Researcher: The surface this minibinder covers on fungal orotidine 5'-phosphate decarboxylase is mostly loops, mixing charged and hydrophobic side chains.

The target is: MSSITLQSYASRAAKQPNPAAKALLECMERKQTNLCVSIDVTNKQDLLDVCEAVGRNVCLVKTHIDIVEDFDMDLVHQLTQLSEKHDFLIFEDRKFADIGNTVSLQYSAGVHKIASWSHITNAHLVPGPSVISGLAKVGQPLGRGLLLLAEMSSEGALTKGDYTQACVDEAHKDTTGFVCGFIAMSRVDERERANTHRDLLILTPGVGLDVKGDGLGQQYRTPDQVIRESGCDVIIVGRGIYGALTTEEGKADKKAAFAKVSEQGERYKTAGWDAYLKRIGQK

The 89-residue starting binder is: GLFEVLLRQAKRAGFTPEERRVLRSYRLSFQSALVYIVLVQRRRRGGRLDQAAVQRFFSTANRIAFSRGLSAEEKERLLEAAVSDFLSS

Computed backbone of the complex, before any changes:
């Protein structure tokens, strides 16, 4: 059991060296939420409308900006305004998988100019550890944070133990503080026998409240399993929140669909926060 | 699309049905699909894979996928060649 998981997010924020991770932890405590919504829609207006519908309930909005067919910098402007209005941070799920000057340009430039607006992003280490230094050259001066994709959902024989340990080791080696955590299914810095003195965040996808599944055969863990039992920090929820927009009924009645989106945001916020309070002995 | 190129080349290179099923699970993440292809290739080579070849593969695939000057058909053709070259190496 990690002493980190027994601390409040406020206590951890006070000691956090990464500016984006610190801001995230402060936001979580201020808003009483550990919910990240993953908005995997393909048009600009739907992305903005989901942010409006659930923004008060989330600490973090995860985007896949490259699938937004009508992307422009006005989307970024409006997303930033919503981030300020509702007090949430932005996590572009870019999954950088390149190194050197190339990954620096992918982060800073091009159509999306991700470093200019996204507080947090993520990367795969398979191309090599210099993915971290390539991104840090851009992101560290801007106060950004980097998550390492520490666990693949593939078969464990290929990557899980050794690859996850390599991600933890590289995070430990990062003296700049730019690496601030992991995308992972549990607190991998303890489970993989990592001995790190850094407070590294664990952001966890595959979270659901309904036992029935989503028709795609995915098994979801509850917020309680993720936050309280596994020691993770932030739950990432996608279709469990925005899915009402994608049904025939939701497409026919957008007002009702967004009401359901908002209701699901409140439901997941409550479940995640209750799990956190139980974990730290306050409920 | 570009993901279907990855599936087709994986099949041609002899990925097992299970490996192709897992690859399909990454259909919404081009980067994760590329990572999985590399991990399978590393396993097929007994854990030994030239890191320079890995780096060239990521760089080439990303340049193709994010090019503004290539049509969808050109991207598919170029990606097919890049994946074939990688899986043949």
């Amino acid at each position: 059991m990690s002493s980190i998981t027994l601390q409040s997010y406020a206590s951890r924020a006070a000691k956090q060296p990464n500016p984006a991770a610190k801001a995230l932890l402060e936001c979580m405590e201020r808003k009483q939420t550990n919910l990240c919504v993953s908005i995997d829609v393909t048009n600009k207006q739907d992305l903005l409308d989901v942010c409006e519908a659930v923004g008060r309930n989330v600490c973090l909005v995860k985007t896949h900006i490259d699938i937004v067919e009508d992307f422009d910098m006005d989307l970024v402007h409006q997303l930033t305004q919503l981030s300020e209005k509702h007090d949430f941070l932005i996590f572009e799920d870019r999954k950088f998988a390149d190194i050197g000057n190339t990954v620096s340009l992918q982060y800073s430039a091009g159509v999306h100019k991700i470093a200019s607006w996204s507080h947090i992003t993520n990367a795969h280490l398979v191309p090599g550890p210099s993915v971290i230094s390539g991104l840090a050259k851009v992101g560290q001066p801007l106060g950004r944070g980097l998550l390492l994709l520490a666990e693949m959902s593939s078969e464990g024989a290929l990557t899980k133990g050794d690859y996850t340990q390599a991600c933890v080791d590289e995070a430990h080696k990062d003296t700049t503080g730019f690496v601030c955590g992991f995308i992972a299914m549990s607190r991998v810095d303890e489970r993989e026998r990592a001995n790190t003195h850094r407070d590294l965040l664990i952001l966890t996808p595959g979270v659901g409240l309904d036992v029935k599944g989503d028709g795609l055969g995915q098994q979801y863990r509850t917020p309680d399993q993720v936050i309280r039992e596994s020691g993770c920090d932030v739950i990432i929820v996608g279709r469990g929140i925005y899915g009402a927009l994608t049904t025939e009924e939701g497409k026919a009645d957008k007002k009702a669909a967004f009401a359901k989106v908002s209701e699901q945001g409140e439901r997941y916020k409550t479940a995640g926060w209750d799990a956190y309070l139980k974990r730290i002995g306050q409920k | 699309g570009l993901f279907e190129v990855l599936l087709r080349q994986a099949k041609r290179a002899g990925f097992t049905p299970e490996e192709r099923r897992v690859l399909r699970s990454y259909r919404l993440s081009f980067q994760s699909a590329l990572v999985y292809i590399v991990l399978v290739q590393r396993r097929r080579r007994g854990g030994r894979l030239d890191q320079a070849a890995v780096q060239r593969f990521f760089s080439t695939a990303n340049r193709i996928a994010f090019s503004r000057g290539l049509s969808a058909e050109e991207k598919e053709r170029l990606l097919e060649a890049a994946v074939s070259d990688f899986l043949s190496s």

How do they meet?

Modeller: All the structures and outcomes here are computed predictions, not measurements. Binder helix 2 lies against target M152, and the following loop meets target K95. Helix 3 crosses target H124, V126 and L158, while helix 4 covers target A97, I99 and P127.

Researcher: Each edit is to the binder, made on the best design so far. What does V22K+V40L do?

Modeller: It is predicted to be neutral, so the starting design stays. Position 22 in helix 2 only grazes the target with either side chain, and position 40 in helix 3 gives up a marginal contact with target L158. Binder Y36 also stops packing against L158, at no evident cost.

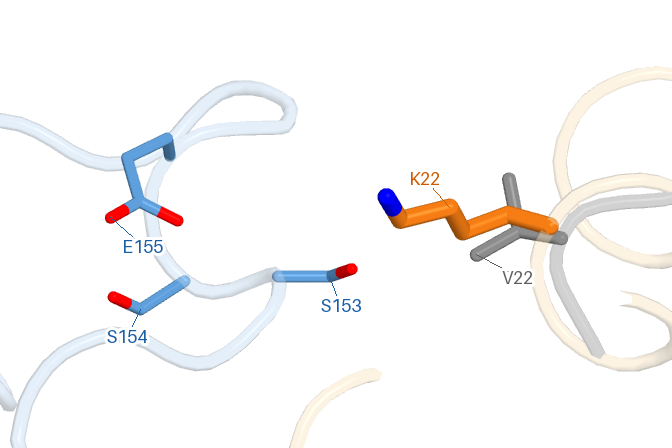
V22K near target S153, S154 and E155, with the old side chain gray, the new one orange and target residues blue. Only one of the repeated predictions is pictured each time, with dashes for its possible hydrogen bonds; the text counts only contacts that most of the models share.

Researcher: And F58S+S59T, in helix 4?

Modeller: That design is a far poorer predicted binder. F58 rests against target A97, V126 and P127, while S59 just brushes target D98. The variant cannot be placed reliably, so its contacts are unknown. Losing a large hydrophobic ring is the likelier cause, though the edits are not separated.

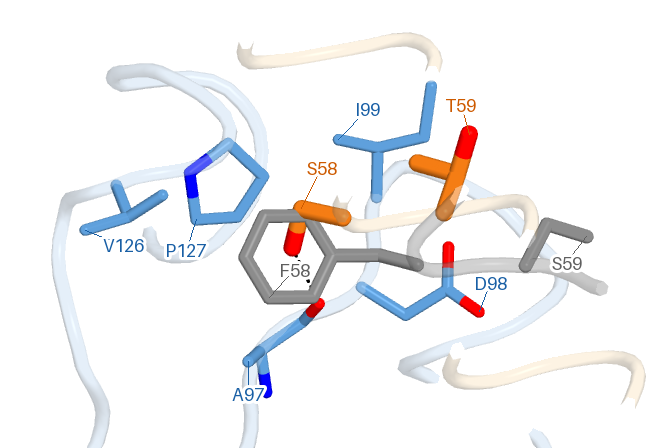
F58S+S59T with target A97, D98, I99, V126 and P127.

Researcher: What about R43M+S59R?

Modeller: It is inferior by the score. Methionine at 43 in helix 3 lies against target L158 as arginine does, and R59 only skims target D98 and I99, forming no salt bridge. The contacts do not explain the decline.

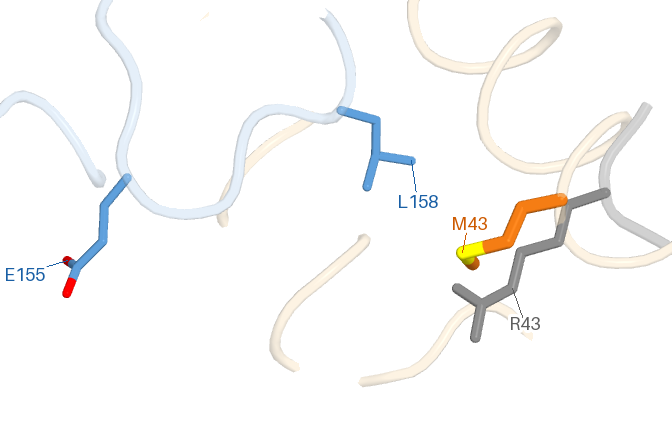
R43M beside target E155 and L158.

Researcher: How does S29D+V54I fare?

Modeller: The pair is predicted to be beneficial and is carried forward. In the binder loop, D29 keeps serine's packing against target K95 and adds a salt bridge to it. Position 54 in helix 4 grazes target V126 either way. The charge pairing plausibly helps, but its effect is not isolated.

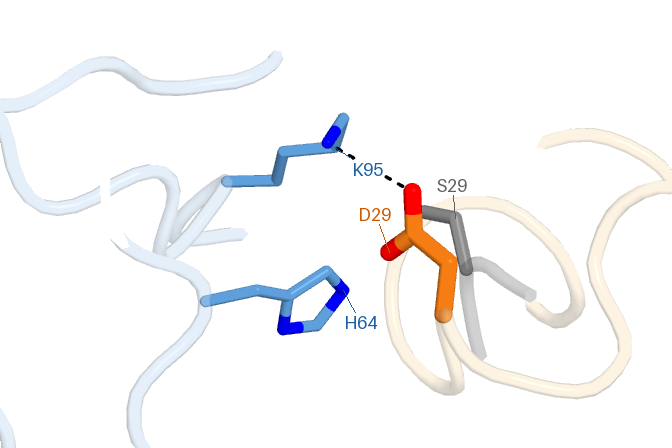
S29D with target H64 and K95.

Researcher: What follows from L28I+S32T?

Modeller: A better predicted binder, which becomes the best design so far. Loop residue L28 hardly reaches target H64 and I67, whereas I28 packs against I67 and makes a backbone hydrogen bond with H64. In helix 3, T32 keeps serine's hydrogen bond to target H124 and, a methyl group larger, adds packing there. Binder D29 also gains a hydrogen bond to H64. Together the beta-branched residues appear to tighten the fit.

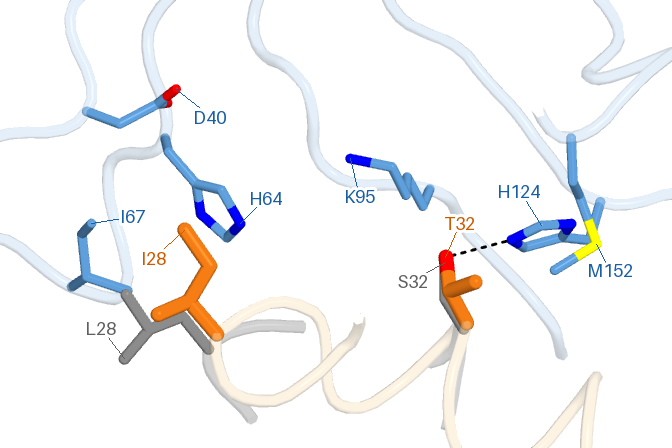
L28I+S32T among target D40, H64, I67, K95, H124 and M152.

Researcher: And Q41H+F66E?

Modeller: That is predicted to be deleterious and is dropped. Position 41 in helix 3 has no lasting target contact with either residue. In helix 4, F66 packs against target R94, while E66 forms a salt bridge with it. An exposed ion pair may be worth less than aromatic packing, although Q41H could contribute.

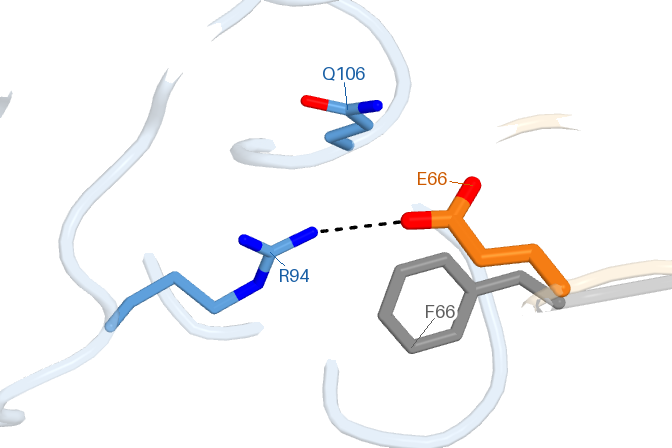
F66E near target R94 and Q106.

Researcher: What does Q31N do on its own?

Modeller: It makes the design inferior by the score. The shorter amide in helix 3 still sits against target K95 and A97, and adds a hydrogen bond to the K95 backbone. Binder S59 and F66 gain contacts too, but binder N62 loses its hydrogen bonds to target D98 and the A97 backbone. That loss may outweigh the gains.

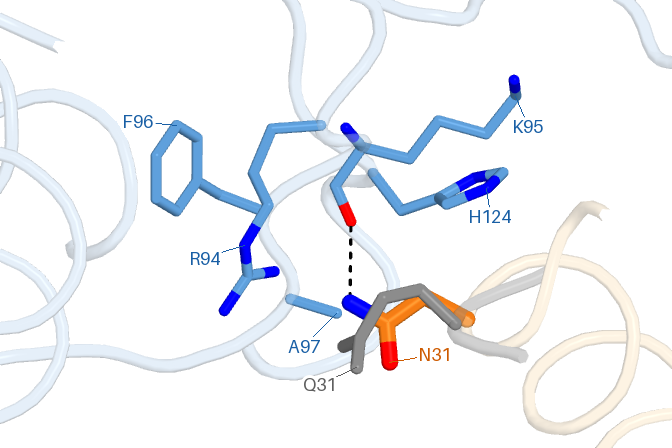
Q31N with target R94, K95, F96, A97 and H124.

Researcher: How about I28N+F66P?

Modeller: The predicted effect is strongly deleterious. N28 loses isoleucine's contacts with target H64 and I67, P66 leaves target R94, and binder D29 no longer bonds to H64. Asparagine is a poor substitute for hydrophobic packing, and proline can disrupt a helix, so either edit could be responsible.

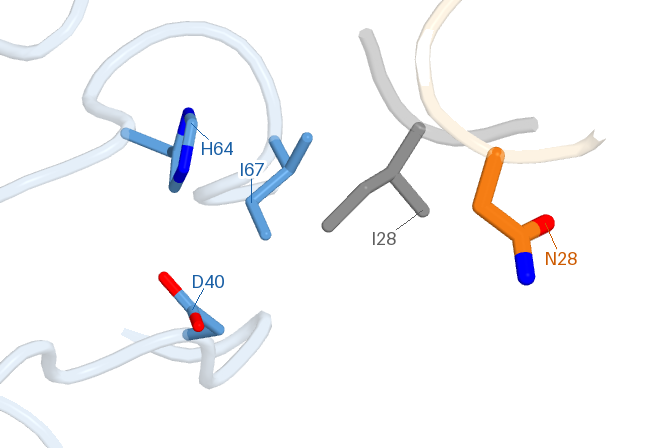
I28N beside target D40, H64 and I67.

Researcher: What happens with R21K+Y36D?

Modeller: It is far inferior by the score. Position 21 in helix 2 goes from no stable contact to brushing target E155. In helix 3, Y36 leans on target L158, which D36 scarcely reaches, and the binder loop loses its hydrogen bonds to target H64. A short, charged residue beside leucine is the more likely problem.

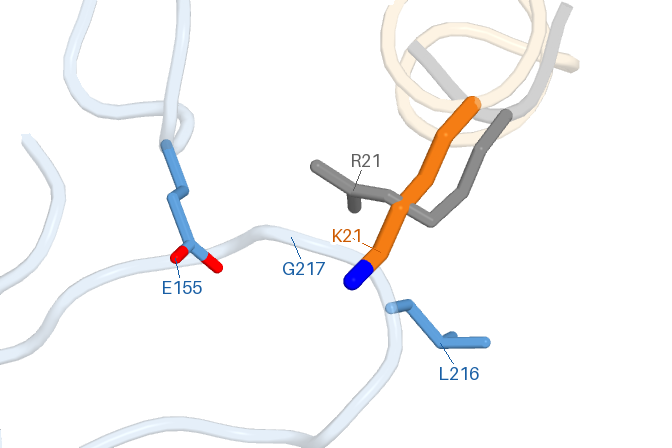
R21K with target E155, L216 and G217.

Researcher: And N62V, in helix 4?

Modeller: This gives a much poorer predicted binder. N62 hydrogen-bonds to target D98 and the backbone of target A97, which a valine side chain cannot do. The variant has no dependable bound position, suggesting that these bonds help locate the helix.

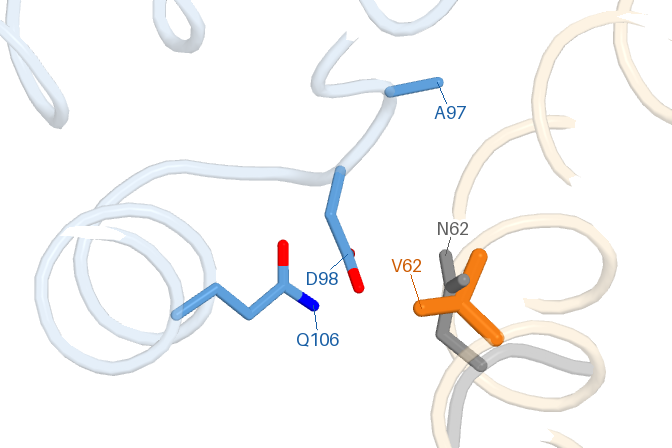
N62V laid onto the earlier design's pose, with target A97, D98 and Q106.

Researcher: What about D29N+F58V?

Modeller: It is predicted to be highly deleterious. Uncharged N29 keeps the hydrogen bond to target H64 but loses the salt bridge and packing with target K95. The smaller V58 reaches target A97 but no longer packs against V126 or P127. Binder I28 and N62 lose contacts as well. Both edits plausibly hurt, in unknown proportion.

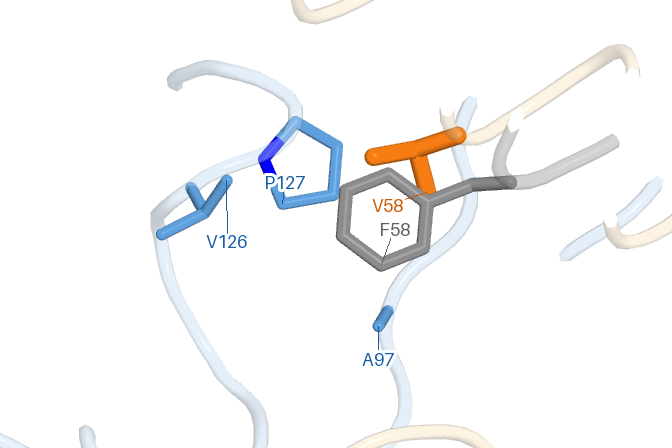
F58V near target A97, V126 and P127.

Researcher: How does Q51M fare?

Modeller: It is superior by the score and is kept. In helix 4, Q51 hydrogen-bonds to the backbone of target V126 and P127, whereas M51 packs against P127. A flexible nonpolar chain may suit the proline ring better than an amide whose bonds must compete with water.

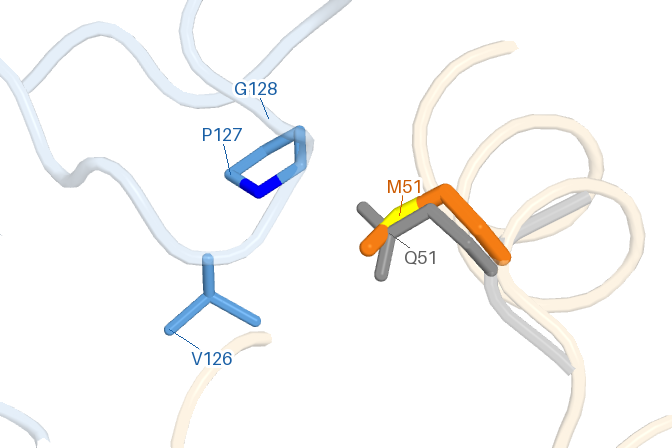
Q51M with target V126, P127 and G128.

Researcher: And Y36I?

Modeller: The design is a far poorer predicted binder. I36 keeps contact with target L158 and adds target M152, while binder I28 comes away from target I67. The local contacts do not explain so large a drop; the branched side chain may shift how the binder sits.

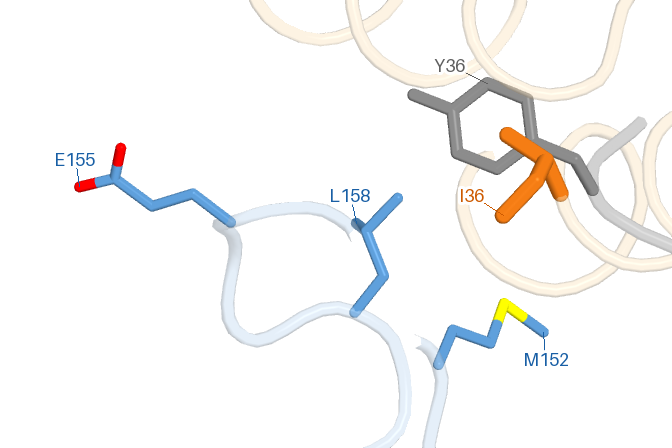
Y36I beside target M152, E155 and L158.

Researcher: What does D29H+F66E do?

Modeller: It leaves the design greatly inferior by the score. H29 bonds to and rests against target H64 but gives up the salt bridge with target K95. E66 exchanges packing against target R94 for a hydrogen bond to target Q106. Both designs that remove the D29 charge fare badly, which suggests it matters, though each carries another edit.

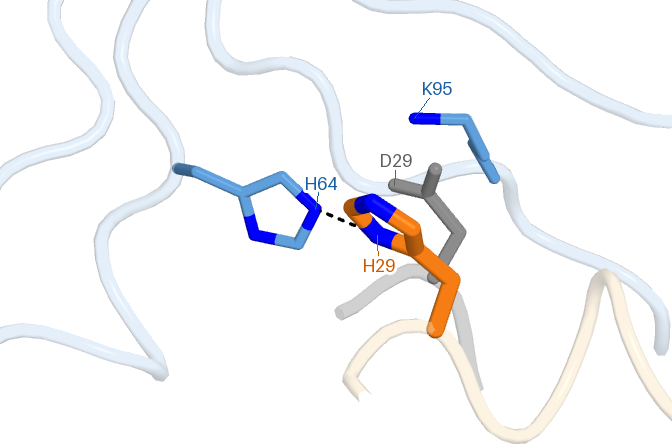
D29H with target H64 and K95.

Researcher: What about Y36R?

Modeller: That is predicted to be severely deleterious. Arginine loses tyrosine's packing against target L158 and merely grazes target G156, while binder I28 and D29 lose contacts with target H64. As with the other replacements here, the binder loop is disturbed, so tyrosine may support the overall seating.

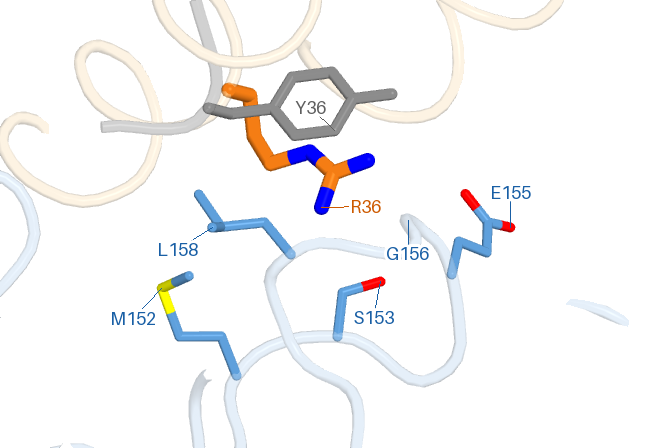
Y36R among target M152, S153, E155, G156 and L158.

Researcher: And M51Y?

Modeller: It yields a poorer predicted binder, so methionine stays. Y51 gives up the packing against target P127 and only skims target V126, and binder F66 parts from target R94. The rigid ring probably fits this spot less easily.

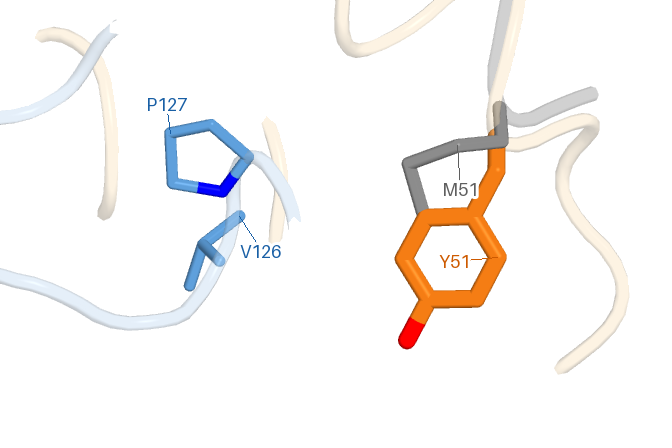
M51Y near target V126 and P127.

Researcher: How does Y26Q+Q55V turn out?

Modeller: By the score, it is far inferior. In helix 2, Q26 retains the hydrogen bond to target S154 but lacks tyrosine's packing against target M152. In helix 4, V55 still touches target I99 but loses glutamine's bond to the backbone of target P127. Binder I28 also slips from target H64. Each original residue both packs and bonds, and either partial replacement may be costly.

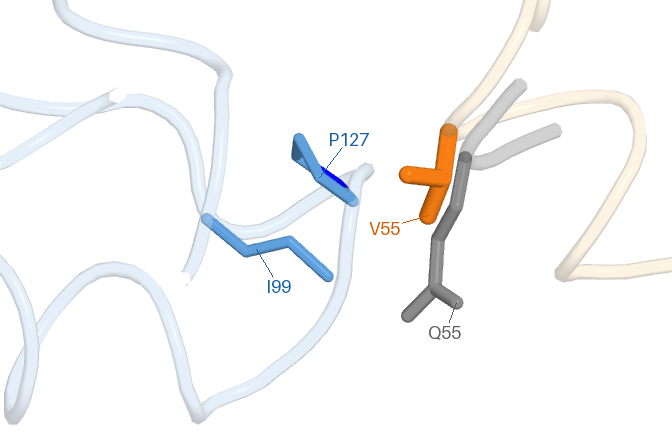
Q55V with target I99 and P127.

Researcher: Which design is best overall?

Modeller: The one carrying L28I+S29D+S32T+Q51M+V54I. It is a far better predicted binder than the start, with a confidently modelled interface.

Its sequence is: GLFEVLLRQAKRAGFTPEERRVLRSYRIDFQTALVYIVLVQRRRRGGRLDMAAIQRFFSTANRIAFSRGLSAEEKERLLEAAVSDFLSS

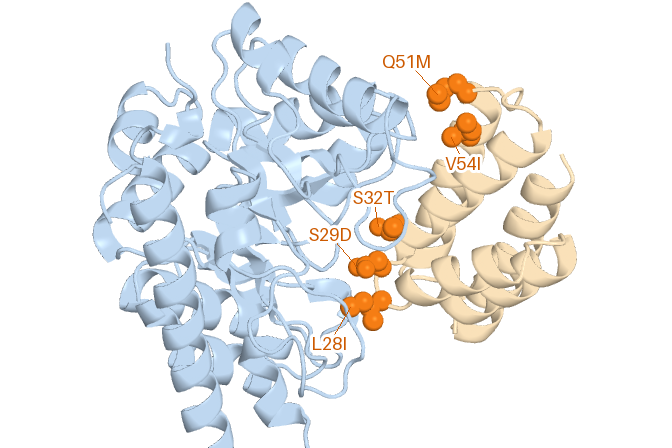
The final complex, with the target pale blue, the binder pale orange and side chains that differ from the start as orange spheres.

Researcher: What does this target want from a binder?

Modeller: In the binder loop, the predictions favor isoleucine at 28 against target H64 and I67, and aspartate at 29 facing target K95. In helix 3, they favor glutamine at 31 over a shorter amide, threonine at 32 against target H124, and tyrosine at 36 beside target L158. In helix 4, they favor flexible, nonpolar methionine at 51 on target P127, phenylalanine at 58 across target A97, V126 and P127, and asparagine at 62 bonding to target A97 and D98. Binder Y26, Q55 and F66 also appear worth keeping.

Single edits support the choices at 31, 36, 51 and 62, while the rest depend on paired edits. The predictions argue against shrinking the interface aromatics or swapping them for charged residues, removing the charge at 29 or the amide at 62, and putting proline in helix 4. They also caution against judging an edit by its new contact alone, since a local gain often comes with losses elsewhere.